# Shaping a minibinder against a DUF2857 protein

The target, a DUF2857 domain-containing protein from Pseudomonadota: SLVGSVTVNREVLRRLLRQAQDVEKEIATVDRMLRLGASTEMVSRFYGLTHQEVALRREILGLPKRKGRHPVLDEKQDTELWRQWKAVTSSRNVDLEDETSILDAAMDLAEGMSLPLSVVWASIKSWVDQGLG

The starting binder, 81 residues long: QRRRRRRDDDEDLKALLASYLSFQDTFALLREALEAILSREEHEHHHHDGHGDATILRIIAHALHPIIEIYYHIRRRRRRR

The predicted pose of the binder on its target:
Amino acid sequence: SLVGSVTVNREVLRRLLRQAQDVEKEIATVDRMLRLGASTEMVSRFYGLTHQEVALRREILGLPKRKGRHPVLDEKQDTELWRQWKAVTSSRNVDLEDETSILDAAMDLAEGMSLPLSVVWASIKSWVDQGLG
Amino acid sequence: QRRRRRRDDDEDLKALLASYLSFQDTFALLREALEAILSREEHEHHHHDGHGDATILRIIAHALHPIIEIYYHIRRRRRRR
Repeated sequence: SLVGSVTVNREVLRRLLRQAQDVEKEIATVDRMLRLGASTEMVSRFYGLTHQEVALRREILGLPKRKGRHPVLDEKQDTELWRQWKAVTSSRNVDLEDETSILDAAMDLAEGMSLPLSVVWASIKSWVDQGLG
Repeated sequence: QRRRRRRDDDEDLKALLASYLSFQDTFALLREALEAILSREEHEHHHHDGHGDATILRIIAHALHPIIEIYYHIRRRRRRR
């Protein structure tokens, strides 16, 4: 019966649990990207959300409407970001062929330096394309 | 039924996605409940309360499954990586 089938099929339920945990992790990452100032294009690239979906999520999170337009880094910020990026990559936490690994590092750096993620990501992407590729 | 696929399909989709994306706290509670029940059954060796737990598990699974399917459908939407 339906009652017994839930108990009998524990592996299906454990798979559902893992899927639910994965969904929560990915939504949390989207939220973190948005809170850190990711552009709509970044979120769409990583998670497939449309511009309308991203705008709705910003609204749900209560974020300011114009998070994505930030000035470029000044020279001190750029130099310090480079130093911290090199420190992260030398600690072996980042797979430079995996954009998700780069994104995780970029979020940590944006948060720690209080810089917009969109600007941090643009710099790191430029450096990866030039320096290690 | 007001078939607004042309004009109001965007609003219907937006309403569905708002419901999905605003359910984060409820989704987390459902996931935590599922995890707790499954963990308790593994460590308790028994007993059986199979009637109550099985019913609750079925309700939780029915609530989680469509949200998970919507999420993965959105994610597969053509941003090839």

The site runs along a helical stretch of the target from R10 to I27, where nonpolar L13, L16, L17, A20 and V23 lie among charged residues. It extends to a loop at G48–T50 and a helix bearing E53 and R57. The binder meets it with three helices.

All structures and changes in binding described here are computational predictions, unconfirmed by measurement. Each mutant is made from the current lead, the best design so far, and is compared with it.

## The central face and its margins

K14→F with F27→M yields a binder predicted to grip the target less firmly than the starting design, which remains the lead. Binder K14 has no lasting contact, whereas F27 lies against the target's A20, V23 and E24. The mutant cannot be placed reliably. Flexible methionine may cover this patch less well than a flat ring, though either edit could be responsible.

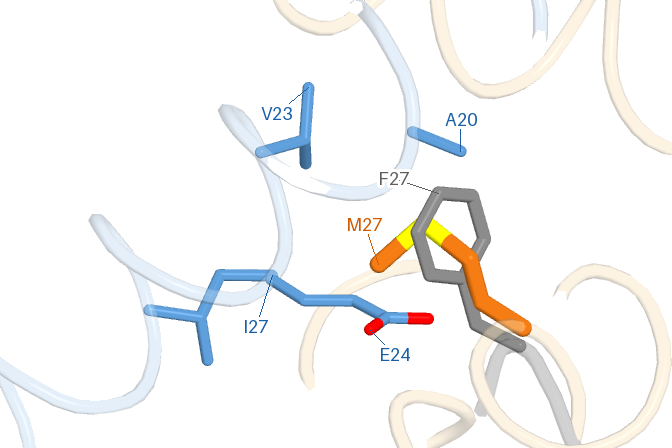
F27→M near target A20, V23, E24 and I27, with the old side chain in gray, the new one in orange and target residues in blue. Only one of the repeated predictions is pictured each time, with dashes for its possible hydrogen bonds; a bond that most other predictions lack is treated as absent in the text.

Put simply, A54→H with Y71→F makes the binder stick more tightly in the model, and this mutant becomes the current lead. Binder position 54 loses a faint contact with target V6. Without its hydroxyl, the ring at 71 gives up its contact and hydrogen bond with target E26 but stays against V23 and I27. A wholly nonpolar ring may suit those neighbors, although its contribution is not isolated.

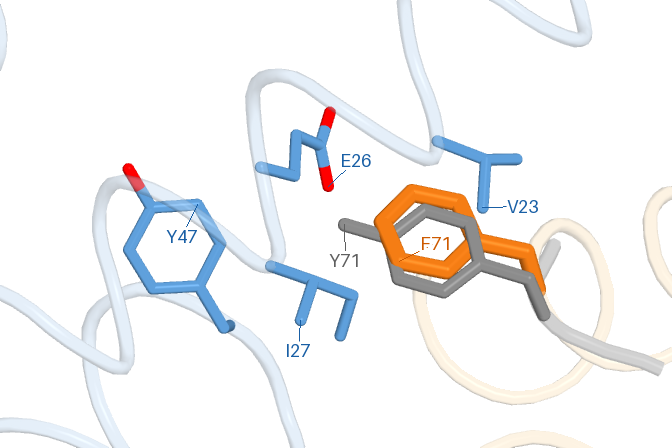
Y71→F beside target V23, E26, I27 and Y47.

Once Y20→W and F27→Y are made, the binder is expected to grip far more loosely, and both edits are dropped. In the lead, binder Y20 rests on target V23 and I27, and F27 also touches V23. No dependable arrangement emerges for the mutant. Extra bulk at 20 or a hydroxyl at 27 could disturb this snug region.

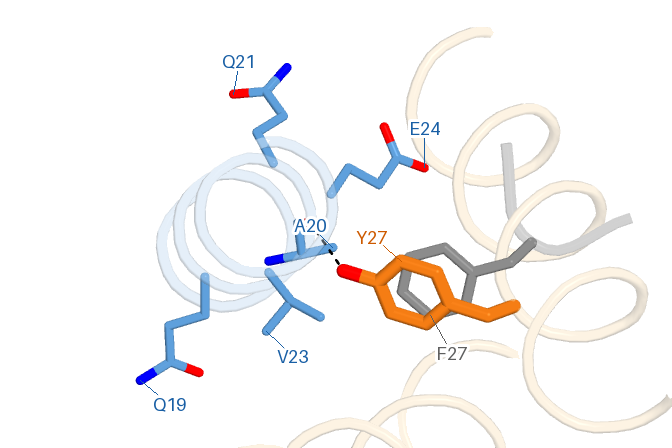
F27→Y among target A20, V23 and E24.

R4→V with H65→Q gives a better binder by prediction, and both edits carry forward. Binder position 4 makes no sustained contact before or after, and Q65 only grazes target L16, where histidine made no lasting contact. These contacts do little to explain the gain.

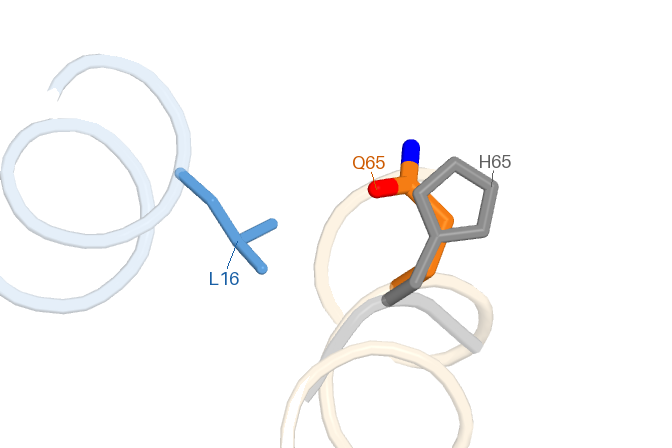
H65→Q next to target L16.

## The binder's second helix and C-terminal end

E35→H with R81→T counts as a heavy predicted loss for binding and is rejected. In the lead, binder E35 leans on target L17, while R81 touches target E99 and sits near the like-charged R45. Removing that repulsion might seem useful, but the mutant has no trustworthy placement, so the cause remains open.

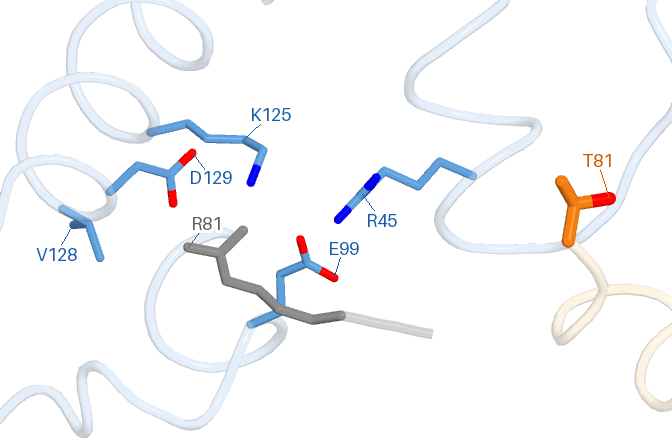
R81→T near target R45 and E99, with the mutant laid onto the earlier design's pose.

I74→M with R75→N yields a binder predicted to hold the target much less firmly, so the lead stands. Binder I74 sits against target G48, and R75 forms a salt bridge with target E26. The mutant's position is uncertain. Short, neutral asparagine cannot reproduce that charge pair, which may account for part of the loss.

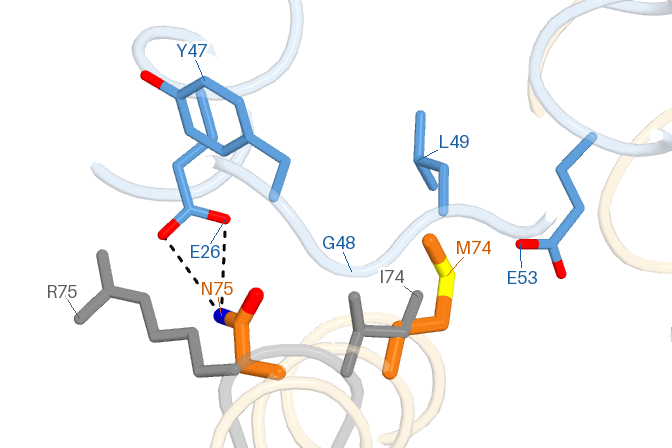
I74→M and R75→N near target E26, G48, L49 and E53.

L21→R with R81→Q makes the binder stick less tightly in the model, and neither is kept. Binder L21 touches target L56 and makes a backbone hydrogen bond to target R57, whereas arginine holds neither contact. Q81 just brushes target R45 and loses E99. A positive side chain is plausibly unwelcome so near the target's R57.

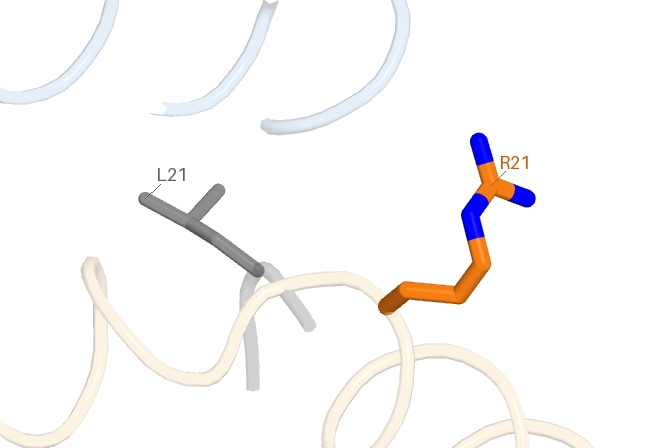
L21→R with the old binder laid onto the new pose, where no target residue is close enough to draw.

With L38→R and L57→M, the binder is expected to grip far more loosely, and the lead is unchanged. Both binder leucines cover target L13, and L38 also meets target R14 and makes a backbone hydrogen bond to R10. The mutant finds no convincing fit. Arginine would bring positive charge to a nonpolar spot already flanked by arginines, a likely liability.

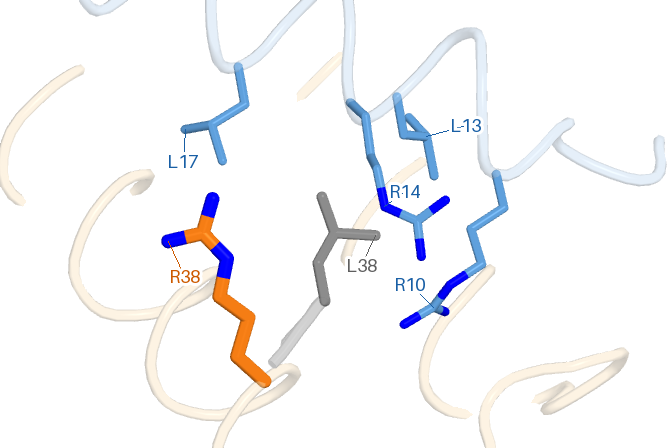
L38→R among target R10, L13, R14 and L17, with the mutant laid onto the earlier design's pose.

## Around the target's G48 loop

Y72→H with I74→F gives a worse binder by prediction and is discarded. Binder position 72 loses its contact with target Q19, while the ring at 74 meets target L49 and E53 instead of G48. The new contacts evidently do not make up for what the pair gives away.

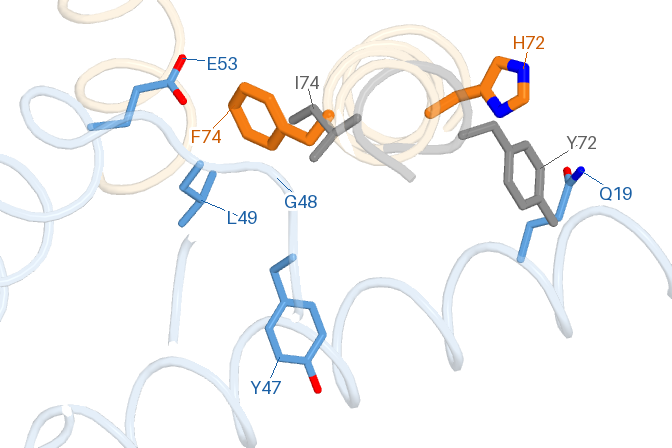
Y72→H and I74→F near target Q19, G48, L49 and E53.

R77→H with R79→N counts as a predicted loss, so the lead stays. Binder R77 lies against target G48, hydrogen-bonds to its backbone and pairs with E53. Histidine keeps none of this, and N79 merely skims target R45. Binder R78 also lets go of target F46 and Y47, so the change reaches beyond the edited residues.

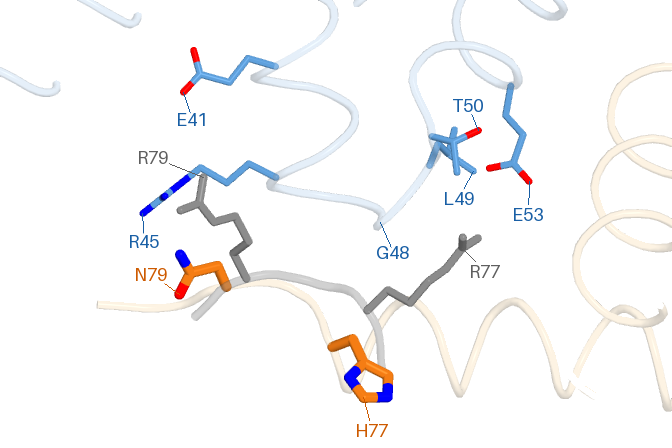
R77→H and R79→N near target R45, G48 and E53.

I74→Y with R81→N yields a binder modelled to grip less firmly, and it too is set aside. Binder Y74 trades target G48 for L49 and E53, hydrogen-bonding to the latter. N81 makes no lasting contact, and binder L21 loses its backbone hydrogen bond to target R57. Every replacement for I74 is larger or longer, suggesting that a compact side chain fits best, though none is tested alone.

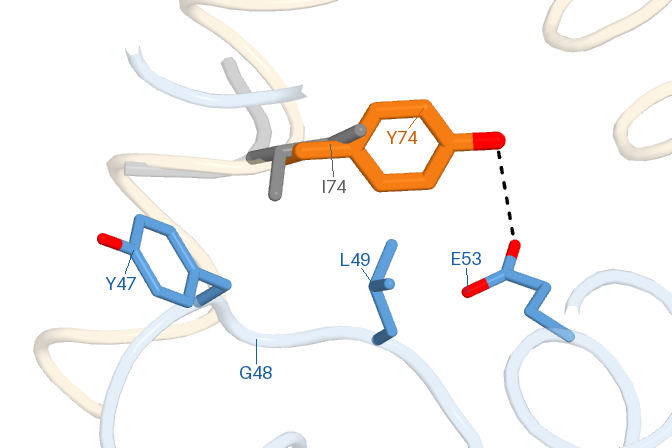
I74→Y beside target Y47, G48, L49 and E53.

## The leucine patch and the polar edges

L34→M with R79→M makes the binder stick less tightly in the model and is not retained. Binder L34 spans target L13, L16 and L17. Methionine keeps L16 and L17 but misses L13, which binder L57 also leaves. Position 79 stays out of contact, so poorer coverage of L13 is the likelier explanation.

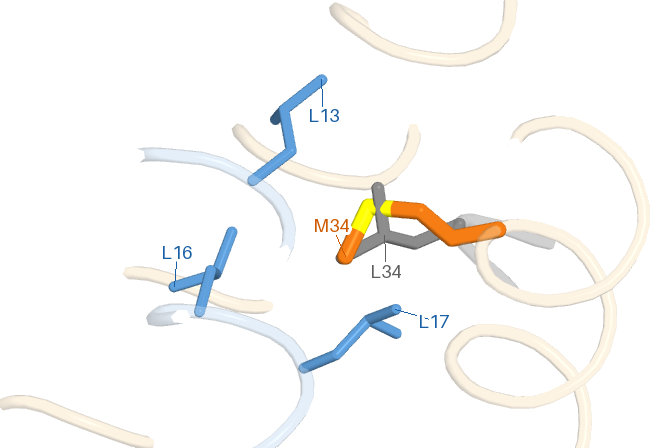
L34→M against target L13, L16 and L17.

Once E41→Q and Q65→Y are made, the binder is expected to grip about as tightly as the current lead, which is retained. The salt bridge from binder position 41 to target R10 fades to a slight touch, and Y65 loses the faint contact with target L16. The bridge may be worth little, as exposed ones often are, or the edits may offset each other.

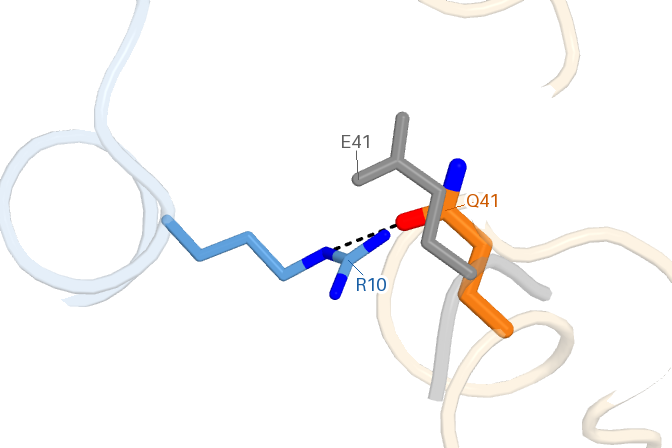
E41→Q facing target R10.

L17→R with R79→W gives a worse binder by prediction, and both are dropped. Binder L17 rests against target E53. Arginine forms a salt bridge there, touches L49 and hydrogen-bonds to the backbone of Y47 and G48, while W79 stays unengaged. Meanwhile, binder L21, I74 and R78 lose contacts with target L56, G48 and F46, respectively. The arginine may gain its partners at its neighbors' expense.

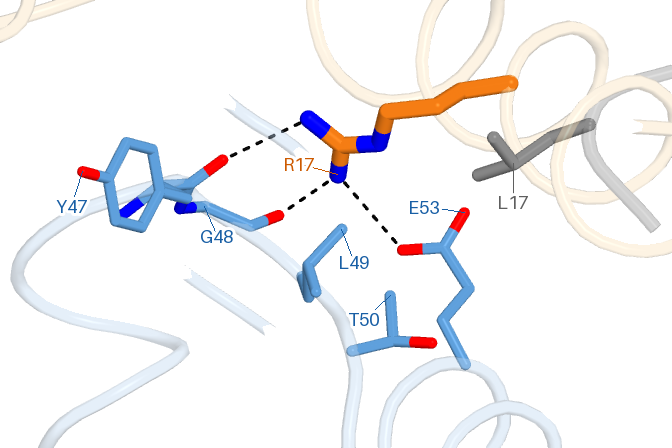
L17→R near target Y47, G48, L49 and E53.

L38→Q with L64→M counts as a large predicted loss and is rejected. In the lead, binder L38 covers target L13 and R14, while L64 scarcely reaches target L16. The mutant cannot be positioned with confidence. Both charged and neutral polar replacements at 38 accompany large losses, suggesting a need for nonpolar surface there.

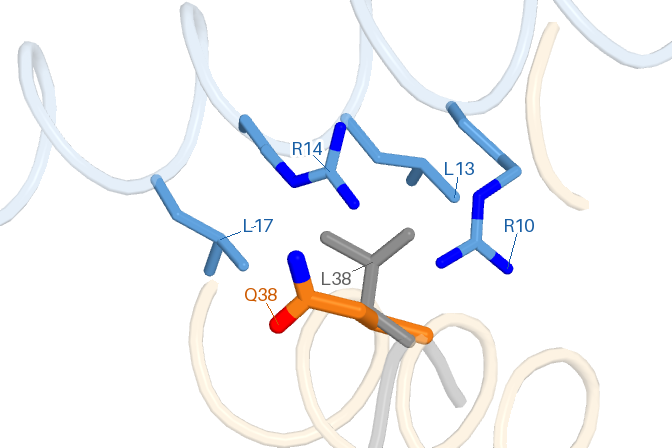
L38→Q among target R10, L13, R14 and L17.

## Near the target's I27 and R57

Q24→T with R77→T yields a binder predicted to grip far more firmly, and it becomes the current lead. Binder T24 preserves the hydrogen bond to target R57 and also nestles against it, as a short, branched polar residue can. T77 abandons target G48 and E53, so those arginine contacts are dispensable in this mutant. The closer fit at 24 may drive the gain, but the edits are not tested separately.

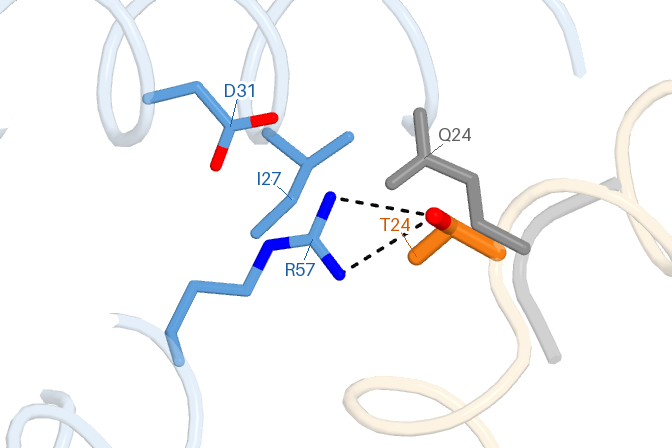
Q24→T near target I27, D31 and R57.

E11→P with Y20→W makes the binder stick less tightly in the model, so the lead stands. Binder position 11 has no lasting contact either way, and W20 touches target V23 and I27 just as tyrosine does. The contacts do not explain the loss, though proline may disturb the binder's first helix. Since W20 can be accommodated here, F27→Y becomes the stronger suspect in their earlier pairing.

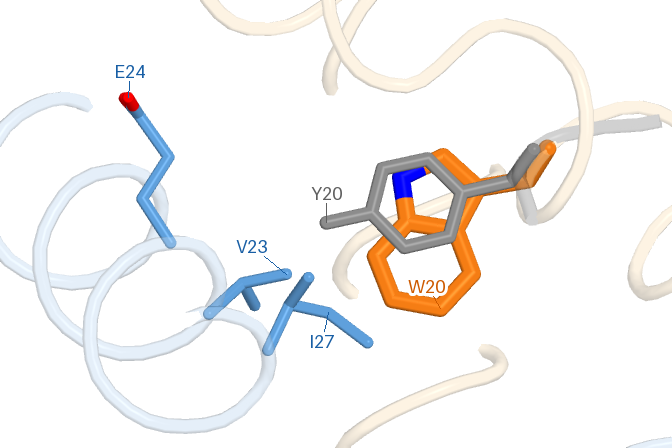
Y20→W beside target V23, E24 and I27.

## What the target asks of a binder

The best design overall carries R4→V, Q24→T, A54→H, H65→Q, Y71→F and R77→T. It is predicted to bind far better than the starting design, with a confidently modelled interface.

Its sequence is: QRRVRRRDDDEDLKALLASYLSFTDTFALLREALEAILSREEHEHHHHDGHGDHTILRIIAHALQPIIEIFYHIRRTRRRR

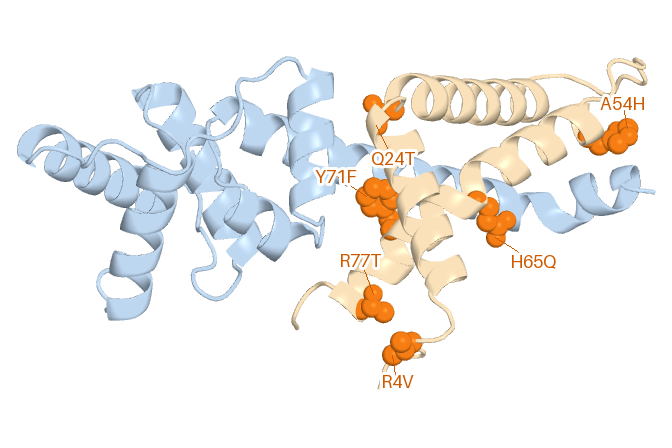
The final complex, with the target in pale blue, the binder in pale orange and side chains that differ from the start as orange spheres.

The predictions favor nonpolar cover along the target's helix, although paired edits make each individual preference an inference. Binder leucines 34, 38 and 57 cover the patch around target L13 and L17, while binder Y20, F27 and F71 gather around target V23. Binder I68 and R31 also sit on this face but are untested.

At the edges, the predictions favor a short hydrogen-bonding side chain at binder position 24, with leucine at 21, near target R57. They also favor a compact isoleucine at 74 against target G48 and a positive residue at 75 facing target E26. The salt bridges from binder positions 41 and 77 appear more negotiable.

The changes to avoid are polar residues at binder position 38, departures from phenylalanine at 27, methionine at 34, aromatic rings at 74 and arginine at 17 or 21. An added hydrogen bond or salt bridge does not ensure better predicted binding, especially when neighboring contacts are lost to make it.